The surface this nanobody covers on its target, a hydrogenase maturation protease from Thermoplasmata, consists of two helical stretches and an adjoining loop. The helices present a mix of hydrophobic, polar and basic side chains, and the loop adds a leucine, an aspartate and two serines.

Target sequence: MSSFAVVGLGNPLRGDDGVGIVLIERLRECSVKLPRGVEILDGGTGGLGLVHVFSRFETIIVVDAVDFGGKPGAYRFFKLDEVESFSSDNVLSSHEDDFLKVLSFFKKLDSSPKKVFVFGVQPKSVSYGMKLSSEVEERVGFLVDELIKKVTSVFS

Starting nanobody: DVQLVESGGGVVQPGGSLRLSCVASGYTSGLLYMGWYRQAPGKEREKVAHIILSYHTEYADSAKGRFTISRDESKNTVYLQMNSLRPEDTAAYYCRAVDFENGPDYWGQGTLVTVSS

The two are predicted to dock like this:
């Protein structure tokens, strides 16, 4: 069975670190715009939740805050096979340790190949706070539209 | 360390059934993946089935519909129920476990299954 998930990661109590959760919540509101069979999941801050997702789905888009040195609210979309080029100079969000553990775990397994992508949004601030920064917040609508395009493109 | 001990192998007629068991001991709390592999004489080792988080299962095409993997966490045991056995299922069967925290692969010593007419 071919299966497709969009998984938001983040901590809504840590400012822009919650952007992944905000985006997938907005994506659920627009689910009619997505291909049939795309599941939208809240992965919390990673860890065992991601093991569950990686075990169930062959294609996975992870939506998360990623510090790639861009302007707040900018995004990058990339396939995770290329993450090895990000090892020392590209720090993922505060969830990267759990994310990397899951990747390492599944690389050891003799399981069906997986396609893993990251939709990474540049944060301004991940300090304590229940709201996105104004810079990231004002781009949420645009980011949701871009995410829909990427999901549709990867699905086809 | 983790030790895996297989049992349940033997000689059986074509069409018969066997249930293999693999008991894990030692520090088992991080073993999220457990699987059964087999190696026939002169062939490379191949995956037969695996189970992740005690419920996510995957089977080789050769095993689908005939074999069932399951895990009893209370006994630290993984099973392979093998039905409708054929001569080409003759092999040494090995249990494998993989630790989530990036530990080494663990392998059992194997149990021999012979299907002969």
């Amino acid at each position: 069975m071919s299966s497709f998930a969009v998984v938001g990661l983040g901590n809504p109590l840590r400012g822009d670190d919650g952007v992944g959760i905000v985006l997938i919540e907005r994506l659920r509101e627009c689910s009619v715009k997505l291909p049939r069979g795309v599941e939208i999941l809240d992965g919390g801050t990673g860890g065992l939740g991601l093991v569950h997702v990686f075990s169930r789905f062959e294609t996975i888009i992870v939506v998360d805050a990623v510090d790639f040195g861009g302007k707040p609210g900018a995004y990058r979309f990339f396939k995770l096979d290329e993450v090895e080029s990000f090892s020392s100079d590209n720090v993922l969000s505060s969830h990267e340790d759990d994310f990397l553990k899951v990747l390492s775990f599944f690389k050891k397994l003799d399981s069906s190949p997986k396609k893993v992508f990251v939709f990474g949004v540049q944060p301004k601030s991940v300090s304590y706070g229940m709201k996105l920064s104004s810079e990231v917040e004002e781009r949420v609508g645009f980011l949701v539209d871009e995410l829909i395009k990427k999901v549709t493109s990867v699905f086809s | 360390d983790v030790q895996l001990v297989e049992s349940g192998g033997g000689v059986v007629q074509p069409g018969g059934s066997l249930r293999l068991s693999c008991v894990a001991s030692g520090y088992t709390s991080g073993l999220l993946y457990m699987g059964w592999y087999r190696q026939a004489p002169g062939k490379e080792r191949e995956k037969v089935a695996h189970i992740i988080l005690s419920y996510h299962t995957e089977y080789a095409d050769s095993a689908k519909g005939r074999f069932t993997i399951s895990r009893d966490e209370s006994k630290n045991t993984v099973y392979l129920q093998m039905n409708s056995l054929r001569p080409e299922d003759t092999a040494a069967y090995y249990c494998r476990a993989v630790d989530f925290e990036n530990g080494p692969d663990y392998w059992g010593q194997g149990t021999l299954v012979t299907v002969s007419s």

Residues are numbered sequentially along each chain, not by an antibody scheme. At the outset, the binder's CDR1 and CDR3 meet over target V51 and F105, CDR2 extends from target H52 to S112, and two framework residues reach target D110. All structures and binding effects here are computed, not measured. Each design is compared with the parent sequence, meaning the best one so far.

Q: What happens when the binder takes E58Y in CDR2 and N102I in CDR3?

A: Predicted affinity decreases sharply, and both mutations are dropped. In the parent, binder E58 hydrogen bonds to the backbone and side chain of target S112, while binder N102 only grazes target S104 and K108. Losing the carboxylate is a plausible cause, but this design has no reliable bound structure, and the two effects cannot be separated.

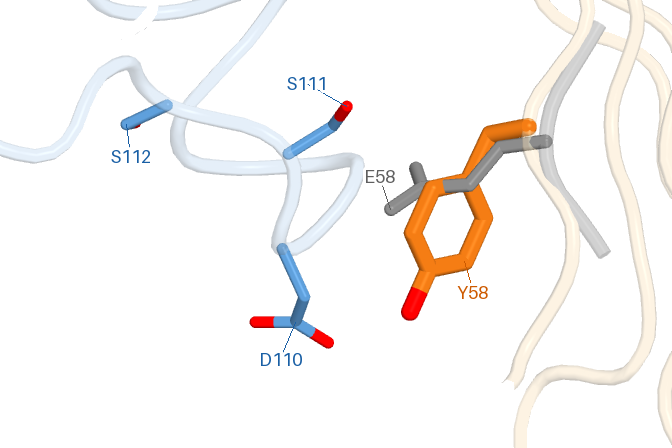
Binder E58Y beside target D110, S111 and S112, with the old side chain gray, the new one orange and target residues blue. These views use one predicted model apiece and draw its polar contacts as dashes; the text counts only contacts that most of the models share.

Q: How does E58L fare on its own?

A: It is predicted to be deleterious, so E58 stays. The new contacts are uncertain, but a leucine side chain cannot hydrogen bond to target S112. This end of the target loop seems to favor a polar partner.

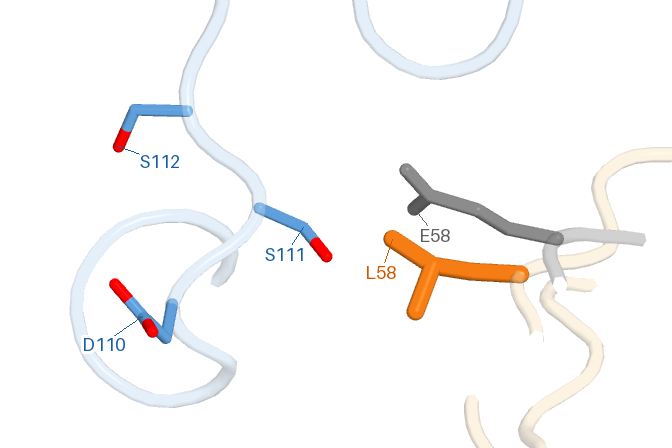
Binder E58L with target D110, S111 and S112.

Q: What does G103W do in CDR3?

A: The design is predicted to bind far worse and is set aside. Binder G103 uses its backbone to hydrogen bond to target K108. Tryptophan's large, rigid rings may crowd that spot or reshape the loop, though the modelled complex is too uncertain to tell.

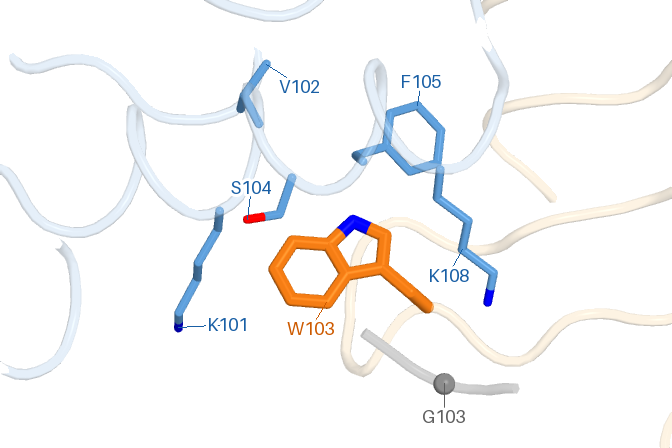
Binder G103W among target K101, V102, S104, F105 and K108.

Q: What is the effect of I52V in CDR2?

A: Predicted affinity decreases, and the parent sequence stands. Binder I52 rests against target F106. Valine is one carbon smaller and may fall short of that ring, an inference with no dependable structure to confirm it.

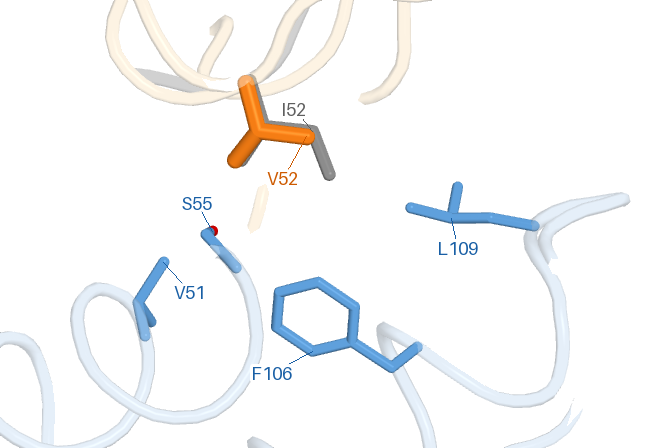
Binder I52V near target V51, S55, F106 and L109.

Q: How about Y33F in CDR1 together with R96K in CDR3?

A: The pair is predicted to be damaging and is not kept. Binder Y33 lies against target F105 and L109, while binder R96 forms a salt bridge with target D110 and a hydrogen bond to the backbone of target K108. Lysine keeps the charge but may be unable to serve both partners as arginine's branched tip does. The missing tyrosine hydroxyl could also matter, and the design cannot be placed reliably on the target.

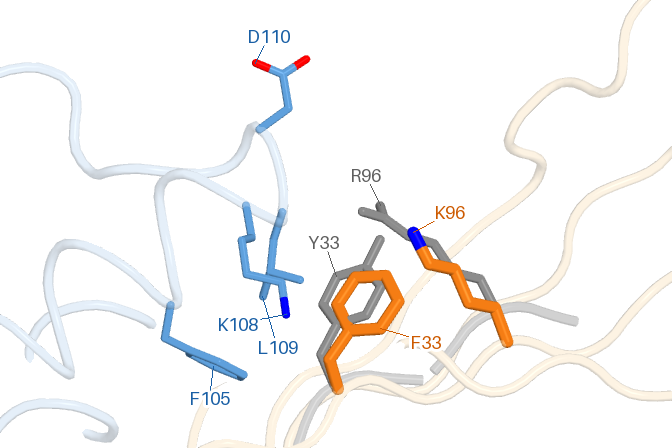
Binder Y33F and R96K with target F105, K108, L109 and D110.

Q: What follows from D99Y in CDR3?

A: It is predicted to be neutral, and the parent keeps D99. Either side chain only brushes target F105 and K108, so the ring apparently finds little to do. Neighboring binder V98 loses its contact with target K108 at no evident net cost.

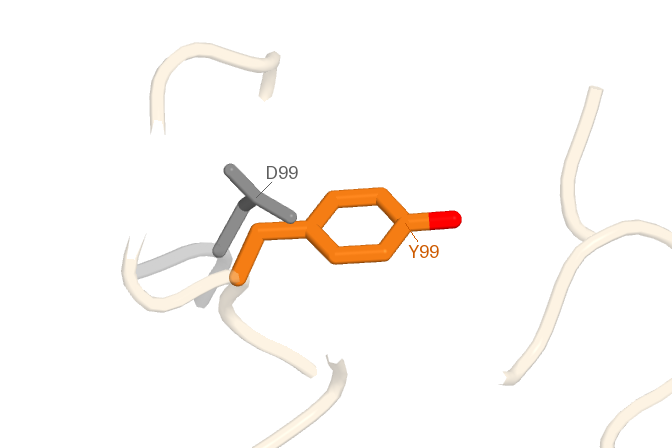
Binder D99Y, with no target residue close enough to be drawn.

Q: What comes of combining L53F and H56Y in CDR2?

A: Predicted affinity increases, and this design becomes the parent sequence. Binder F53 covers target V51 and H52, as leucine does. Binder Y56 keeps the hydrogen bond to target H52 and the contacts with target S55 and R56, and now also presses against that histidine. Elsewhere, binder F100 gains target L48. Larger aromatic side chains probably cover this helix more fully, though neither mutation can be credited alone.

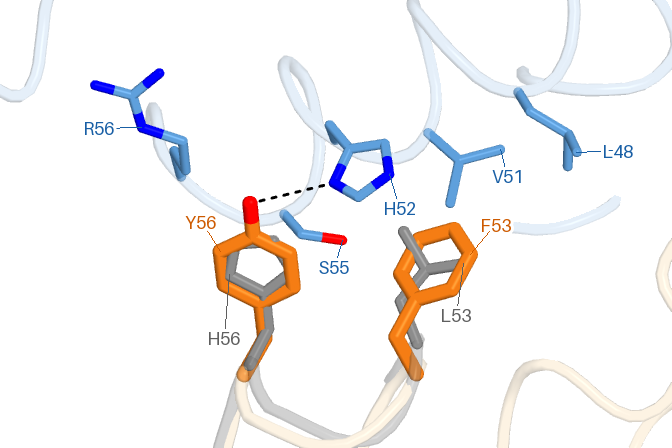
Binder H56Y and L53F with target L48, V51, H52, S55 and R56.

Q: What does Y55E do in the same loop?

A: The mutation is predicted to be beneficial and is carried forward. Binder Y55 leans on target H52, whereas E55 makes no lasting contact with the target, so the contacts do not explain the gain. A longer-range attraction to basic residues such as target R56 is one possibility.

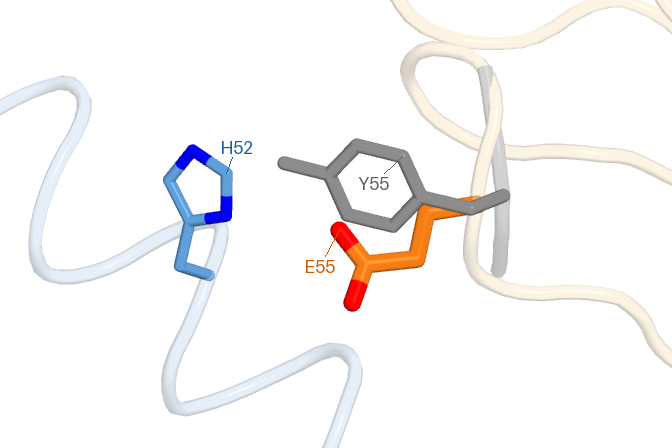
Binder Y55E beside target H52.

Q: How does CDR3 respond to G103L with P104S?

A: The design is predicted to bind better, and both mutations join the parent sequence. Binder L103 trades glycine's backbone hydrogen bond to target K108 for contact with target S104 and F105, and binder D105 now meets target K108. Neither proline nor serine at binder position 104 steadily touches the target. Leucine may fit where the bulkier tryptophan does not, but removing proline could also help by letting the loop settle differently.

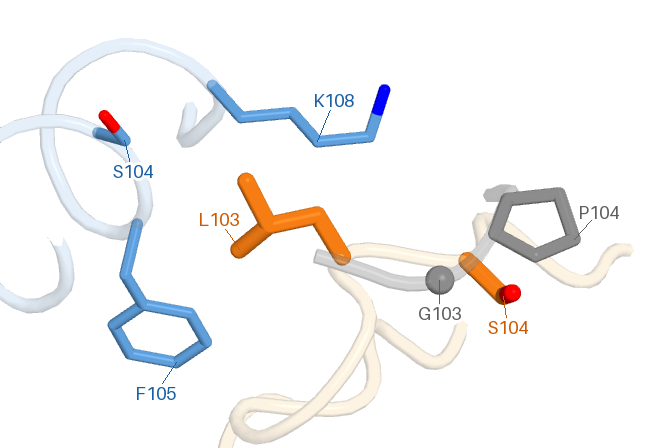
Binder G103L and P104S with target S104, F105 and K108.

Q: What happens with Y33R in CDR1 and Y56I in CDR2?

A: Predicted affinity decreases greatly, so both tyrosines stay. No trustworthy bound structure emerges. Arginine brings a charge to where binder Y33 meets the hydrophobic target F105 and L109, and isoleucine cannot reproduce binder Y56's hydrogen bond to target H52. Either mismatch, or both, could be responsible.

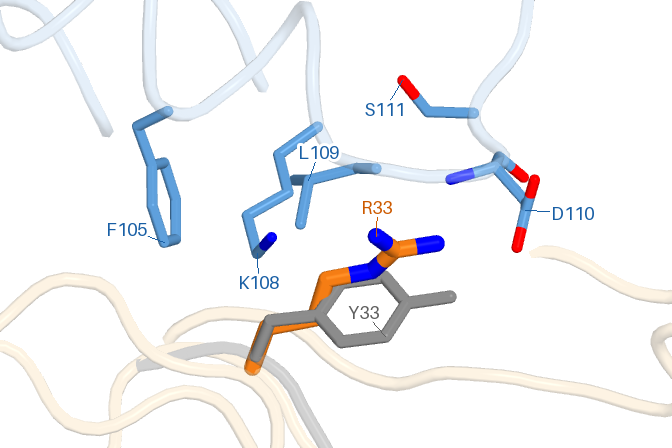
Binder Y33R, laid onto the earlier design's pose, with target F105, K108, L109, D110 and S111.

Q: Where does D105S in CDR3 leave the design?

A: It is predicted to be tolerated, with no clear gain, and the parent is unchanged. Serine gives up binder D105's contact and salt bridge with target K108, and binder V98 also loses touch with that lysine. The ion pair seems to add little, perhaps because water competes for both charges.

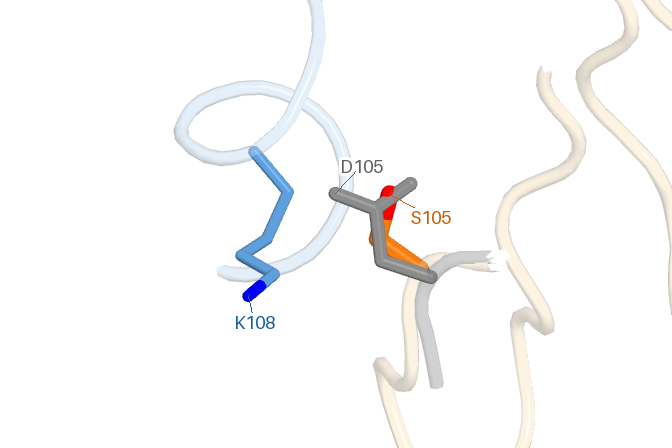
Binder D105S beside target K108.

Q: What about L32M in CDR1 paired with Y56A in CDR2?

A: This combination is predicted to be strongly deleterious and is discarded. Binder M32 keeps leucine's contact with target F105 but exchanges target V51 for L48, which binder F100 no longer reaches. Binder A56 touches only target S55, giving up target H52 and R56. Losing the ring and its hydrogen bond is a likely cost, although methionine may share the blame.

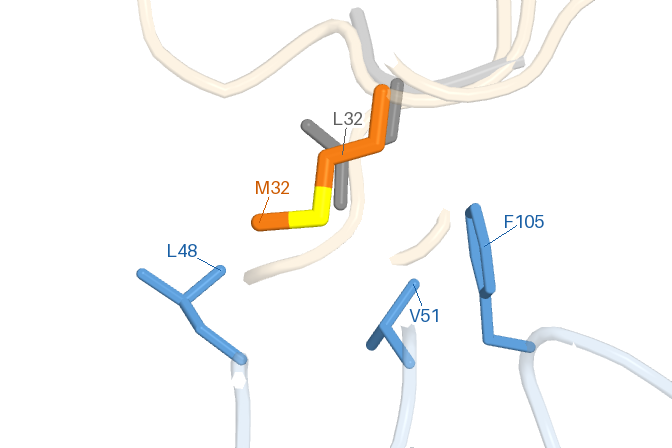
Binder L32M with target L48, V51 and F105.

Q: What results from V98T and D99G in CDR3?

A: The design is predicted to bind worse, and neither mutation is kept. The contacts offer little explanation: binder T98 meets target F105, K108 and L109 just as valine does, binder position 99 still only skims target F105, and binder F100 even gains target G47. A hydroxyl in a largely nonpolar spot, or a loop loosened by glycine, might account for the loss.

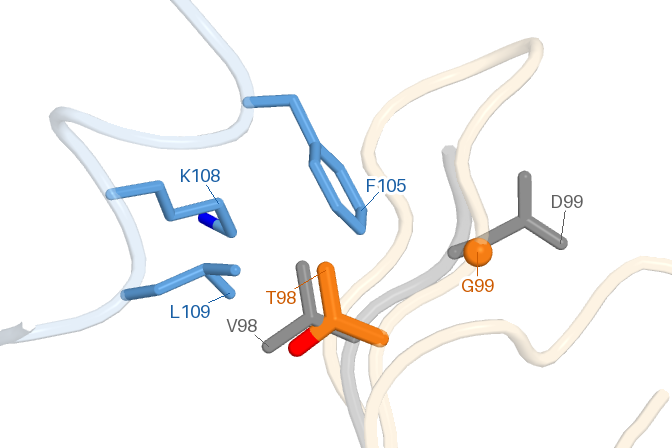
Binder V98T and D99G with target F105, K108 and L109.

Q: How does F100Y in CDR3 compare with the parent?

A: Predicted affinity is essentially unchanged, and F100 remains. Both rings nestle among target L48, V51, K101, V102 and F105. The site appears to have room for a hydroxyl without rewarding it.

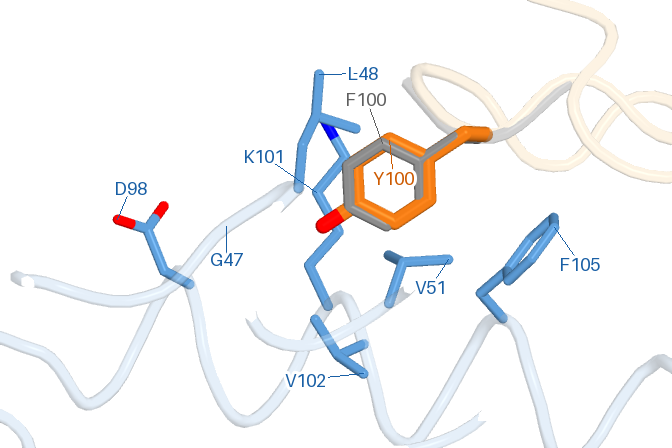
Binder F100Y among target G47, L48, V51, D98, K101, V102 and F105.

Q: What do Y33L in CDR1 and Y56S in CDR2 do together?

A: They are predicted to be severely damaging, so the parent stands. Binder L33 still touches target F105 and L109, while binder S56 hydrogen bonds to target S55 but loses target H52 and R56. Other contacts shift too: binder H50 and I52 gain target L109, and the backbone of binder L103 bonds to target K108, but binder Y37 and K47 sit less snugly against target D110 and binder H50 leaves target S111. The smaller side chains may let the binder settle into a poorer fit.

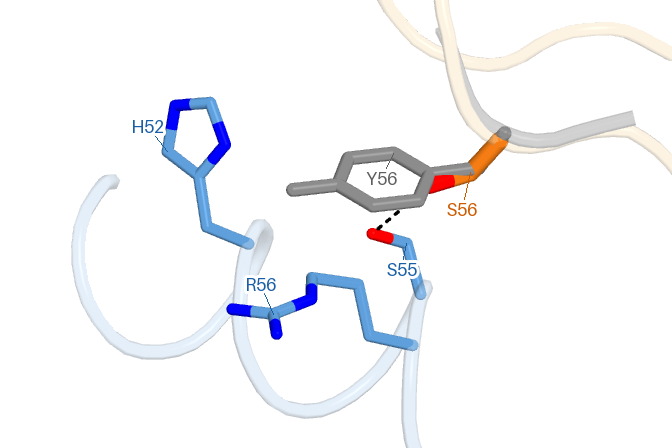
Binder Y56S with target H52, S55 and R56.

Q: What is the effect of L32P in CDR1 with F53L in CDR2?

A: Predicted affinity decreases, and the pair is dropped. Binder P32 holds on to target F105 but loses target V51, while binder L53, like phenylalanine, meets target V51 and H52. Binder F100 gains target G47 and a backbone hydrogen bond to target K101, whose salt bridge with binder E101 disappears. Thinner coverage of target V51 or a CDR1 constrained by proline could contribute.

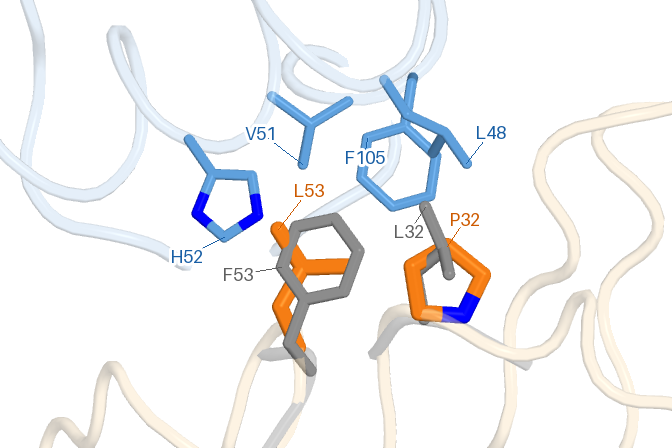
Binder F53L and L32P with target L48, V51, H52 and F105.

Q: How do Y56W and E58H fare in CDR2?

A: The design is predicted to bind worse and is not adopted. Binder W56 keeps the hydrogen bond to target H52 and the contacts with target S55 and R56, but no longer lies against the histidine. Binder H58 loses glutamate's hold on target S111 and S112. Binder Y37 also lets go of target D110, and binder K47 loses its hydrogen bond there. Loosening along the target loop is a plausible cause, consistent with E58L, though tryptophan may play a part.

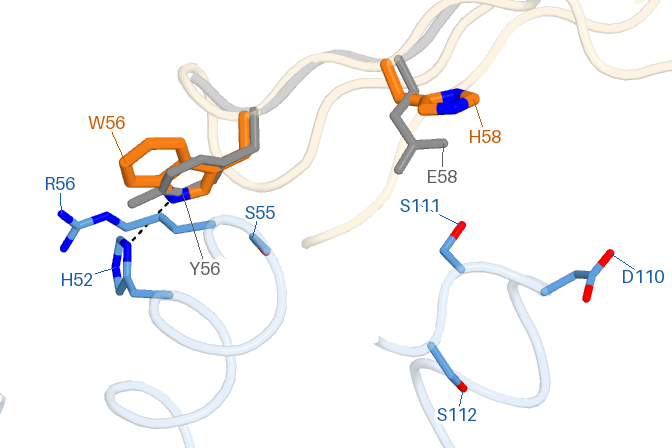
Binder Y56W and E58H with target H52, S55, R56, D110, S111 and S112.

The best design overall carries L53F, Y55E, H56Y, G103L and P104S. It is predicted to bind far better than the starting nanobody, and its interface is modelled with moderate confidence.

Final sequence: DVQLVESGGGVVQPGGSLRLSCVASGYTSGLLYMGWYRQAPGKEREKVAHIIFSEYTEYADSAKGRFTISRDESKNTVYLQMNSLRPEDTAAYYCRAVDFENLSDYWGQGTLVTVSS

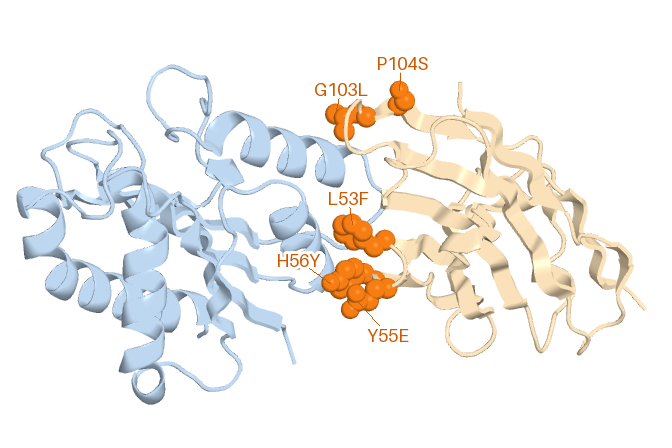
The whole final complex, with the target pale blue, the binder pale orange and the side chains that differ from the start as orange spheres.

For this target, the predictions favor a hydrophobic and aromatic center. Binder L32, Y33, I52, V98, F100 and L103 cover the patch around target V51, F105, F106 and L109, with tyrosine an acceptable substitute at position 100. Around target H52, they favor binder F53 with Y56, whose side chain offers both a ring and a hydrogen bond. Glutamate is preferred to tyrosine at binder position 55, despite making no steady contact.

Along the target loop, the favored partners are polar: binder E58 for target S112, and binder Y37, K47 and R96 for target D110, although the two framework residues are never varied. Binder positions 99 and 105 look more forgiving, accepting tyrosine and serine respectively. The predictions argue against shortening binder I52, putting leucine in place of E58 or introducing tryptophan at 103. Every design that replaces binder L32, Y33, Y56, R96 or V98 also loses predicted affinity, but always alongside a second mutation, so the case for keeping each of these is suggestive rather than settled.